The target is the bacterial CRISPR-associated endoribonuclease Cas2: MKERYIIGYDIKDDKNRRKITKHLEDYGVRWQYSVFECRLSESEKVKLVKILDRITDPKTDSVFFIPISNQTFNRITFLGQLNSIIKTPIQPSFF

The starting design is a 64-residue helical minibinder: SSPEERRQRAQLRHILRVLLSNVPGIDPELEEAYIAAGDSSDDPDEISALIYEVVEILYERPGQ

A model of the two together, with the target as the first chain:
């Protein structure tokens, strides 16, 4: 039912970073400065992705969700942007 | 490769760099080797495998 995720982020604005980490603390524990381990059901993951997407500035920030139990790149969820005009996260896959 | 594939590889390389920057006490030569391997690969599966290798390192080095 719940899966384990490594959730990493690169957030420029300090206030937004604190908002993101407070949400992540509801689901897991910080491993490192910008890395959490969280346990999420599918519905919790969808909800958390939507919450973090609203906080994330797609021009400066990134957030990514790496499922530990299924190690394929197409199941990694990415929010934010690098140097391109991409606002949509990589769509997660459960297969 | 398509623009979508290039974007995907760039995202995976960014993930790799963020994770590496969070590994406590990582050997700088090992960190550079991971970055170089990710940058030189055009295969998203290879870059993802590097990401999961770093996840294993992080898992064994909790920030406590």
């Amino acid at each position: 039912m719940k899966e384990r995720y490594i959730i990493g982020y690169d957030i420029k604005d300090d206030k937004n970073r604190r908002k993101i980490t407070k949400h992540l603390e509801d689901y897991g524990v910080r491993w490192q400065y910008s890395v959490f381990e969280c346990r999420l059901s599918e519905s919790e993951k969808v909800k958390l992705v939507k919450i973090l997407d609203r906080i994330t500035d797609p021009k400066t920030d990134s957030v990514f969700f790496i499922p530990i139990s299924n190690q394929t790149f197409n199941r990694i969820t990415f929010l934010g942007q690098l140097n391109s005009i991409i606002k949509t996260p990589i769509q997660p896959s459960f297969f | 490769s398509s623009p979508e594939e290039r974007r995907q590889r760039a995202q995976l390389r960014h993930i790799l760099r963020v994770l590496l920057s969070n590994v406590p006490g990582i050997d700088p030569e090992l960190e550079e080797a991971y970055i170089a391997a990710g940058d030189s690969s055009d295969d998203p599966d290879e870059i993802s495998a590097l990401i999961y290798e770093v996840v294993e390192i992080l898992y064994e080095r909790p920030g406590q």

The site on Cas2 is made mostly of strands. The binder's first helix lies across target Phe64 and Phe78, with hydrogen bonds to target Ser62 and Ser34 on either side. Its third helix runs from target Phe73 past Ile66 to Trp31 and Gln32. Every structure and binding outcome here comes from prediction, and none has been measured.

Problem: The first candidate is H14F. Binder His14 hydrogen-bonds to target Ser62 and rests against Phe78 and Leu82. Is this variant predicted to bind more strongly than the starting design?

Solution: No, far more weakly, and the model finds no reliable placement for it. Phenylalanine keeps a ring but cannot make the hydrogen bond, which suggests that this polar contact matters.

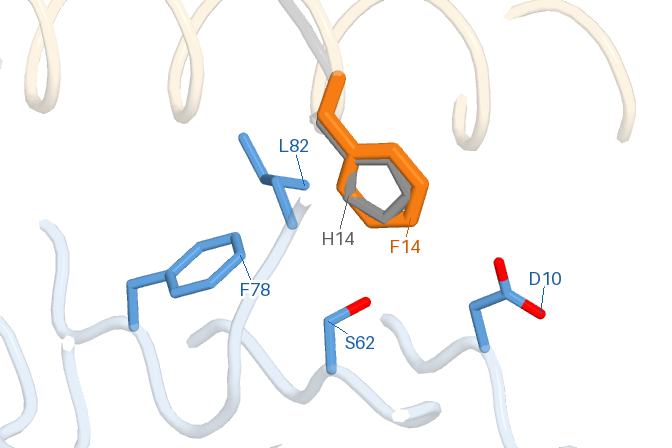
H14F, with the old side chain in gray, the new one in orange, and target Asp10, Ser62, Phe78 and Leu82 in blue. Each close-up shows one of several predicted models, with close polar atoms joined by dashes; the description keeps to bonds found in a majority of the models.

Problem: H14F/N22Q/S48N/G63Q adds three edits to that histidine swap. Binder Asn22, Ser48 and Gly63 hydrogen-bond to the target backbone at Ser34, Phe73 and Trp31, respectively. Is the set tolerated without loss of predicted affinity?

Solution: No, predicted affinity drops steeply, and the docking is uncertain. H14F does similar damage alone, so we learn little about the other three.

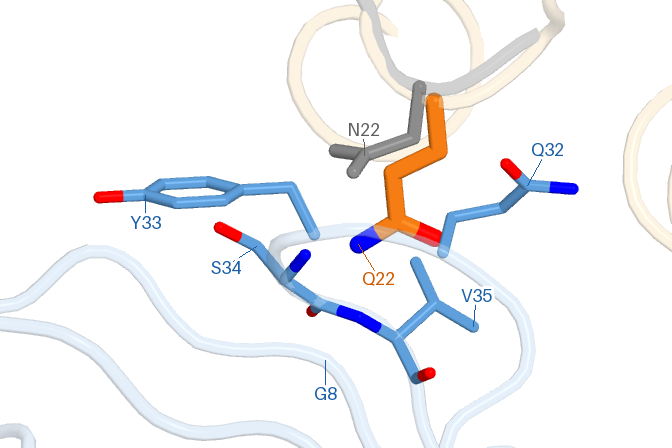
N22Q beside target Gln32, Ser34 and Val35.

Problem: In Q11M/Y52R/L58T/R61N, binder Gln11 starts out touching target Phe78 and Leu82, while binder Tyr52 lies on target Ile66 and bonds to nearby backbone. Binder Leu58 and Arg61 both meet target Gln32. Does the set help or hurt predicted binding?

Solution: It hurts badly, leaving no trustworthy modelled complex. Trading tyrosine and leucine for a charged residue and a small polar one may strip away hydrophobic packing, though no edit is isolated.

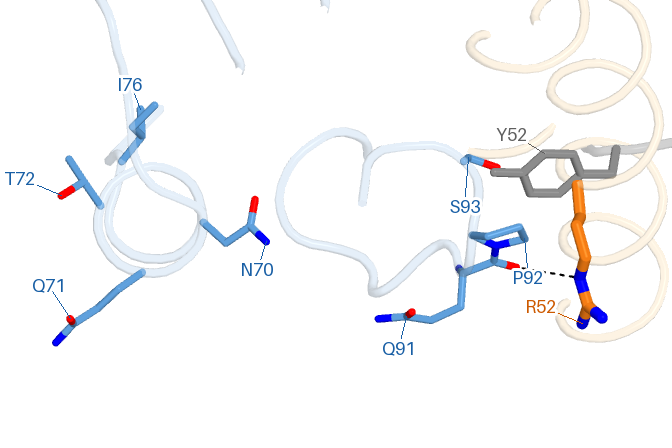
Y52R among target Asn70, Gln71, Ile76 and Gln91.

Problem: Q11Y/I15T/N22F/R61V revisits binder Gln11 and Arg61. It also replaces binder Ile15, which sits on target Phe64 and Phe78, and binder Asn22, tucked against target Gln32, Ser34 and Val35. How is predicted binding affected?

Solution: Very negatively, with no dependable pose. Threonine may cover the aromatic patch poorly, and phenylalanine cannot supply asparagine's hydrogen bond, but any of the four edits could contribute.

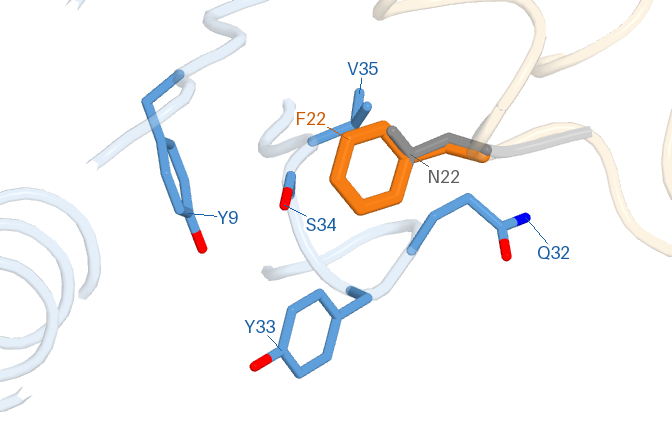
N22F near target Tyr9, Gln32, Ser34 and Val35.

Problem: Binder Pro44, early in the third helix, touches target Phe73. Is predicted binding increased, decreased or unchanged by P44A?

Solution: Essentially unchanged. Alanine still reaches target Phe73, and binder Ala10 picks up a contact with target Leu82. The proline ring seems dispensable, but the starting design remains the best design so far.

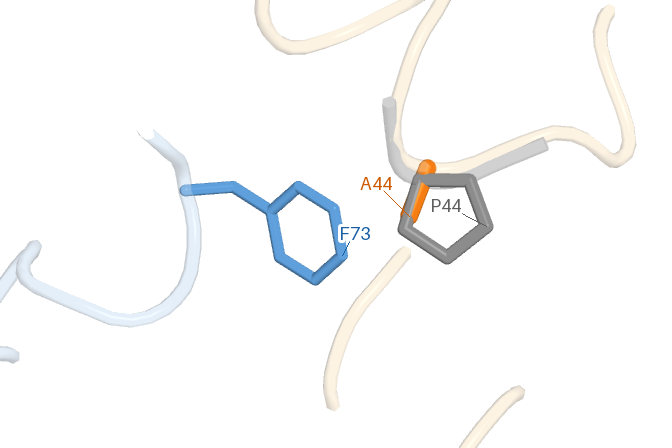
P44A next to target Phe73.

Problem: Q8Y/A10G/L12Q/L19E reworks the first helix. Binder Gln8 and Leu12 touch target Phe73, binder Leu19 touches target Phe64, and binder Ala10 has no consistent partner. Is this candidate a stronger predicted binder than the best design so far?

Solution: No, it is predicted to be much weaker, and its position is unresolved. A charge against target Phe64 is a plausible cost, as is a helix-loosening glycine, but the effects cannot be separated.

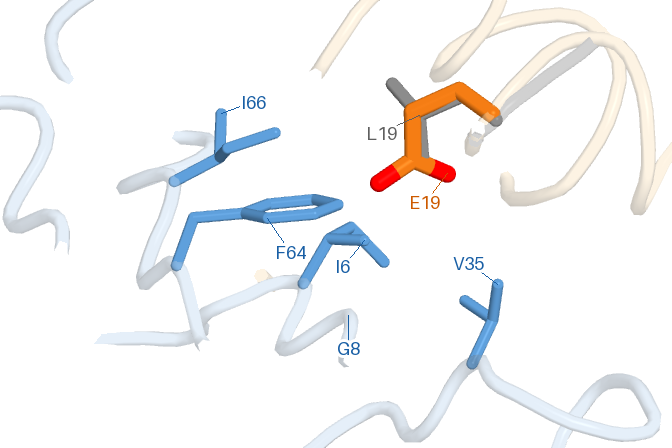
L19E with target Ile6, Val35, Phe64 and Ile66.

Problem: Binder Tyr52 leans on target Ile66 and Gln71 and hydrogen-bonds to the target backbone at Pro67 and Asn70. Is Y52S tolerated without loss of predicted affinity?

Solution: No, predicted affinity falls. The binder shifts: its Ser52 and Ile51 meet target Phe73, its Ile15 reaches target Ile76, and its Val55 leaves target Ile6. Serine is probably too short to span the gap that tyrosine fills.

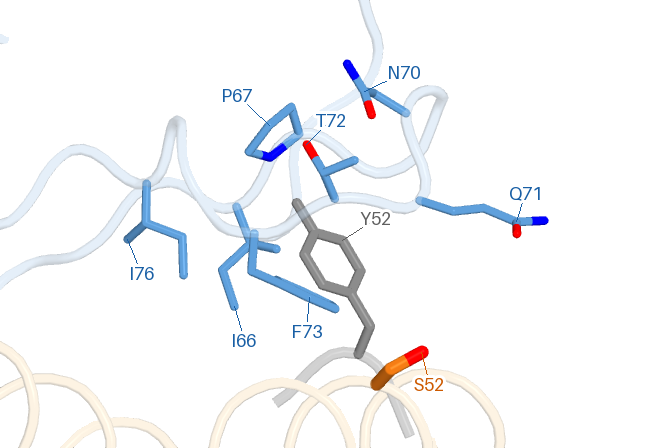
Y52S with target Ile66, Pro67, Asn70 and Phe73.

Problem: H14N/I15Q/E56D/Y59K alters binder His14 and Ile15, both on target Phe78. Binder Glu56 only grazes target Gln71, and binder Tyr59 rests on target Trp31. Do these edits help or hurt in the model?

Solution: They hurt greatly, and no clear binding mode emerges. Polar replacements for isoleucine and tyrosine may weaken two separate hydrophobic contacts at once.

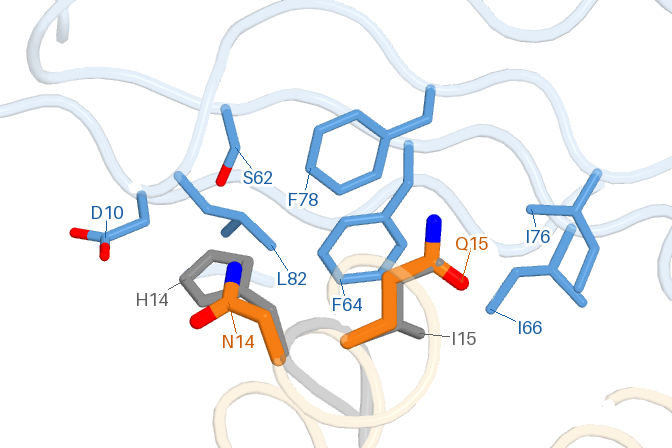
H14N/I15Q near target Ser62, Phe64 and Phe78.

Problem: R7H/N22Y/Y52F/P62F replaces binder Asn22 and Tyr52, both bonded to target backbone. Binder Arg7 just brushes target Ser84, as binder Pro62 does target Trp31 and Gln32. What happens to predicted binding?

Solution: It suffers heavily, and the model cannot settle on a complex. Losing the asparagine amide and the tyrosine hydroxyl could remove polar anchors from both helices, although the other edits may share the blame.

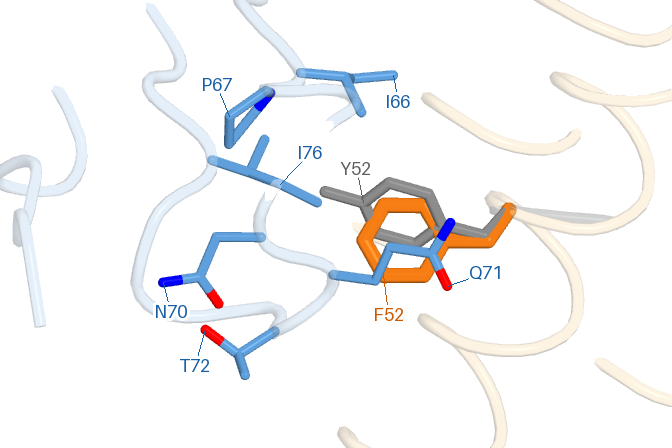
Y52F beside target Ile66, Pro67, Asn70 and Gln71.

Problem: Y59N changes only binder Tyr59, the third-helix ring lying against target Trp31. Would you classify predicted binding as increased, decreased or unchanged?

Solution: Sharply decreased, with no convincing pose. A small amide offers tryptophan little surface, so this position appears to need a large ring.

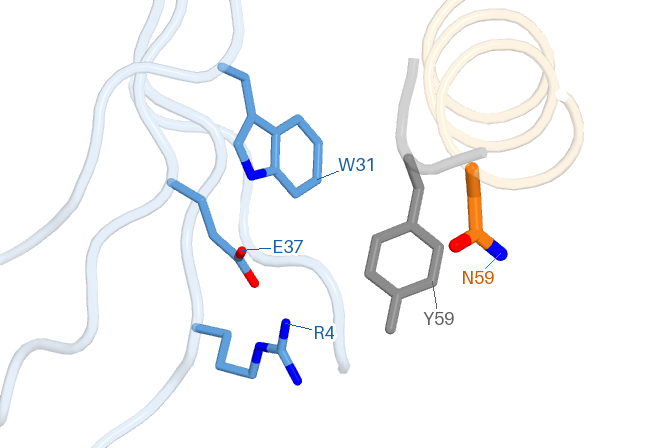
Y59N with target Arg4, Trp31 and Glu37.

Problem: I15Y puts a ring where binder Ile15 meets target Phe64 and Phe78. Is this variant expected to bind more strongly than the best design so far?

Solution: No, the prediction is far weaker, and the placement is unreliable. Aromatic neighbours do not guarantee room for another aromatic: tyrosine may be too bulky here, or its hydroxyl too polar.

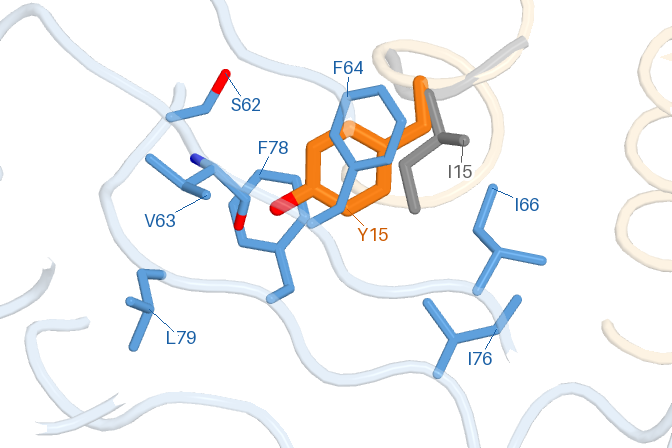
I15Y among target Phe64, Ile66, Ile76 and Phe78.

Problem: In S2T/S40A/P44A/Y59W, binder Ser2 and Ser40 have no lasting target contact. Binder Pro44 touches target Phe73, and binder Tyr59 touches target Trp31. Is the combination tolerated without loss of predicted affinity?

Solution: Yes, and predicted affinity even improves greatly. Binder Trp59 contacts both target Trp31 and Phe95. The pose shifts, with binder Gln11 gaining a hydrogen bond to target Ser84, binder Val55 leaving target Ile6, and binder Ala44 making no steady contact.

The larger ring bridging two aromatics is the likeliest explanation, since P44A alone is neutral and the other two edits lack steady contacts, but Y59W is not isolated. All four edits carry forward in the new best design so far.

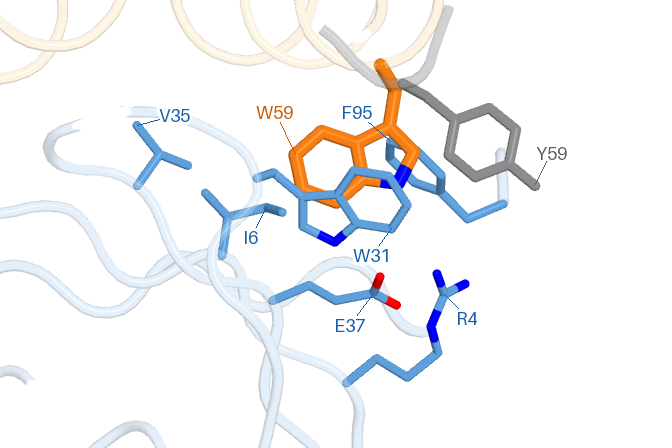
Y59W with target Ile6, Trp31 and Phe95.

Problem: On this new background comes I15M/P24N/L58I/P62S. Binder Ile15 still sits on target Phe64 and Phe78. Binder Pro24 and Leu58 contact target Gln32, which binder Pro62 skims. Does the set help or hurt predicted binding?

Solution: It hurts a great deal. In a shifted pose, binder Met15 touches target Phe64 and Ile66 but loses Phe78. Binder Asn24 hydrogen-bonds to target Gln32, binder Ile58 stays against that residue, and binder Ser62 meets target Trp31. The lost packing, or looser loops without two prolines, may outweigh the new contacts.

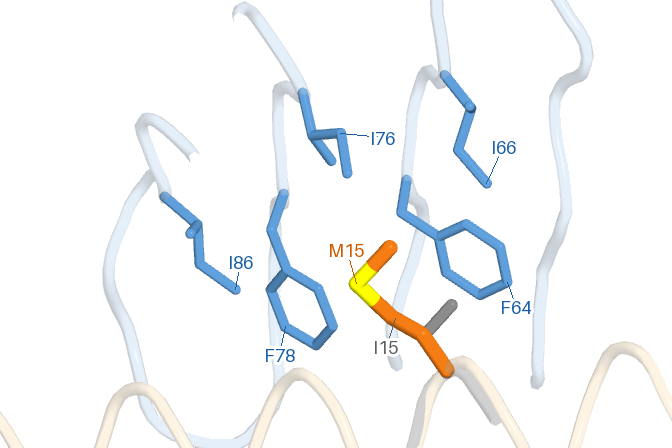
I15M with target Phe64, Ile66 and Phe78.

Problem: Q11L/P24H/D45Y/V55W replaces binder Gln11, now hydrogen-bonded to target Ser84 and the Leu82 backbone. Binder Pro24 and Asp45 touch target Gln32 and Pro89, respectively, and binder Val55 lies against target Phe94 and Phe95. How is predicted binding affected?

Solution: Negatively, by a wide margin, and the complex is poorly defined. Leucine cannot make glutamine's hydrogen bonds, and tryptophan may overfill valine's space, though neither is tested alone.

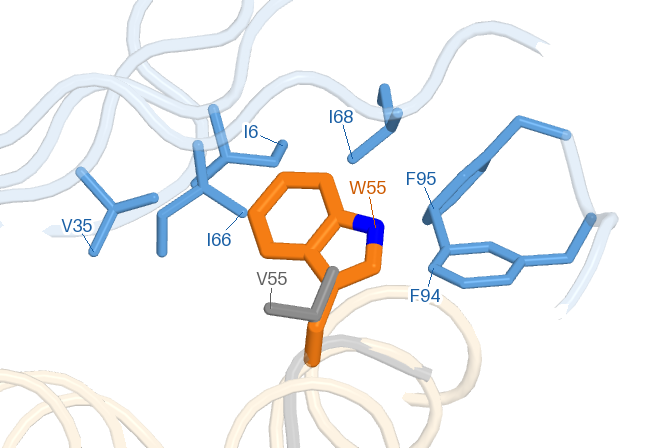
V55W near target Ile6, Ile66, Phe94 and Phe95.

Problem: L19F/P24Q/I51F/L58A enlarges binder Leu19, on target Phe64, and binder Ile51, which scarcely reaches target Ile66. It also swaps binder Pro24 and Leu58, both on target Gln32. Is predicted binding increased, decreased or unchanged?

Solution: Greatly decreased, with no credible docking to inspect. Two added rings might crowd the middle of the interface while alanine leaves a gap near its end.

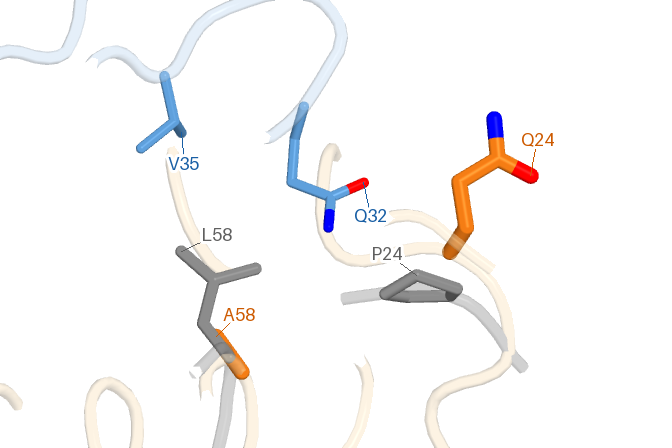
P24Q/L58A beside target Gln32 and Val35.

Problem: Binder Pro62, in the loop after the third helix, makes only glancing contact with target Gln32. Is the P62R variant a stronger predicted binder than the best design so far?

Solution: Yes, it is predicted to be much stronger. Binder Arg62 now lies against target Trp31. Arginine's long chain and flat, positively charged tip suit a tryptophan ring, so a cation–pi interaction is plausible, and removing proline may also free the loop. P62R carries forward.

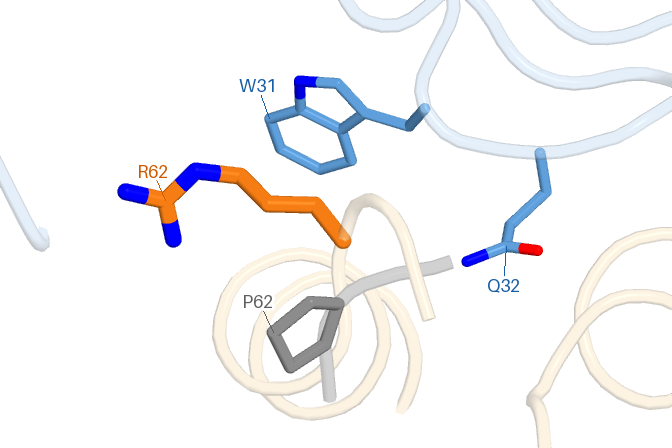
P62R with target Trp31 and Gln32.

Problem: Binder Asn22 nestles against target Gln32, Ser34 and Val35 and hydrogen-bonds to the Ser34 backbone. Is N22Y tolerated without loss of predicted affinity?

Solution: No, predicted affinity declines. Binder Tyr22 keeps touching target Ser34 and Val35, but loses Gln32 and bonds to the target's Tyr9 backbone instead. Binder Val18 gains a contact with target Asp10. The compact amide apparently fits this turn better, so asparagine stays.

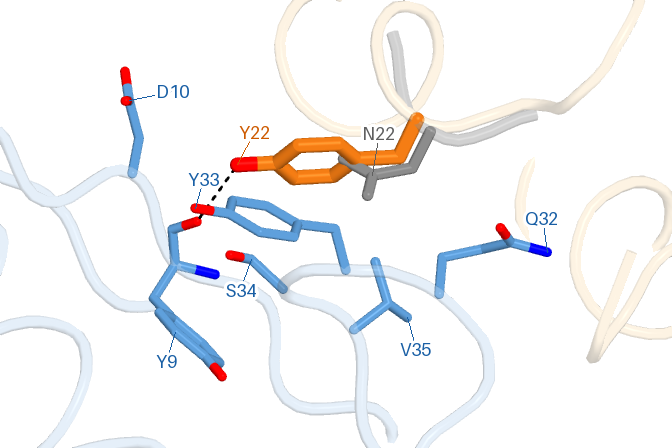
N22Y among target Tyr9, Asp10, Gln32, Ser34 and Val35.

The best design overall carries S2T/S40A/P44A/Y59W/P62R, has a confidently modelled interface, and is predicted to bind far better than the start: STPEERRQRAQLRHILRVLLSNVPGIDPELEEAYIAAGDASDDADEISALIYEVVEILWERRGQ

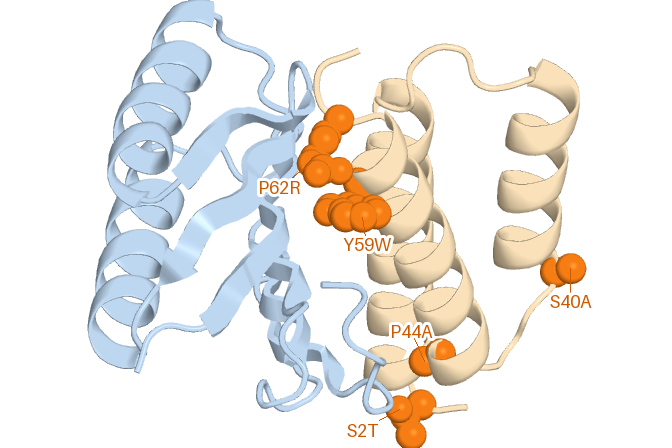
The final complex, with the target in pale blue, the binder in pale orange, and side chains that differ from the start as orange spheres.

The predictions favor a hydrophobic centre of modest-sized side chains, with binder Ile15, Val18 and Leu19 covering target Phe64. Around it they favor well-placed hydrogen bonds: binder His14 to target Ser62, binder Asn22 to the target's Ser34 backbone, and binder Tyr52 to the target's Pro67 backbone while its ring covers target Ile66. Binder Gln11 bonds to target Ser84 too, though its value is not tested alone.

The room for predicted improvement appears to lie around target Trp31. Arginine at binder position 62 helps by itself, and position 59 seems to want a large aromatic, with tryptophan also reaching target Phe95. Binder position 44 accepts either proline or alanine. The predictions argue against shrinking the rings at binder positions 52 and 59 to small polar groups, putting tyrosine at position 15, or trading the polar anchors at 14 and 22 for larger, more hydrophobic rings.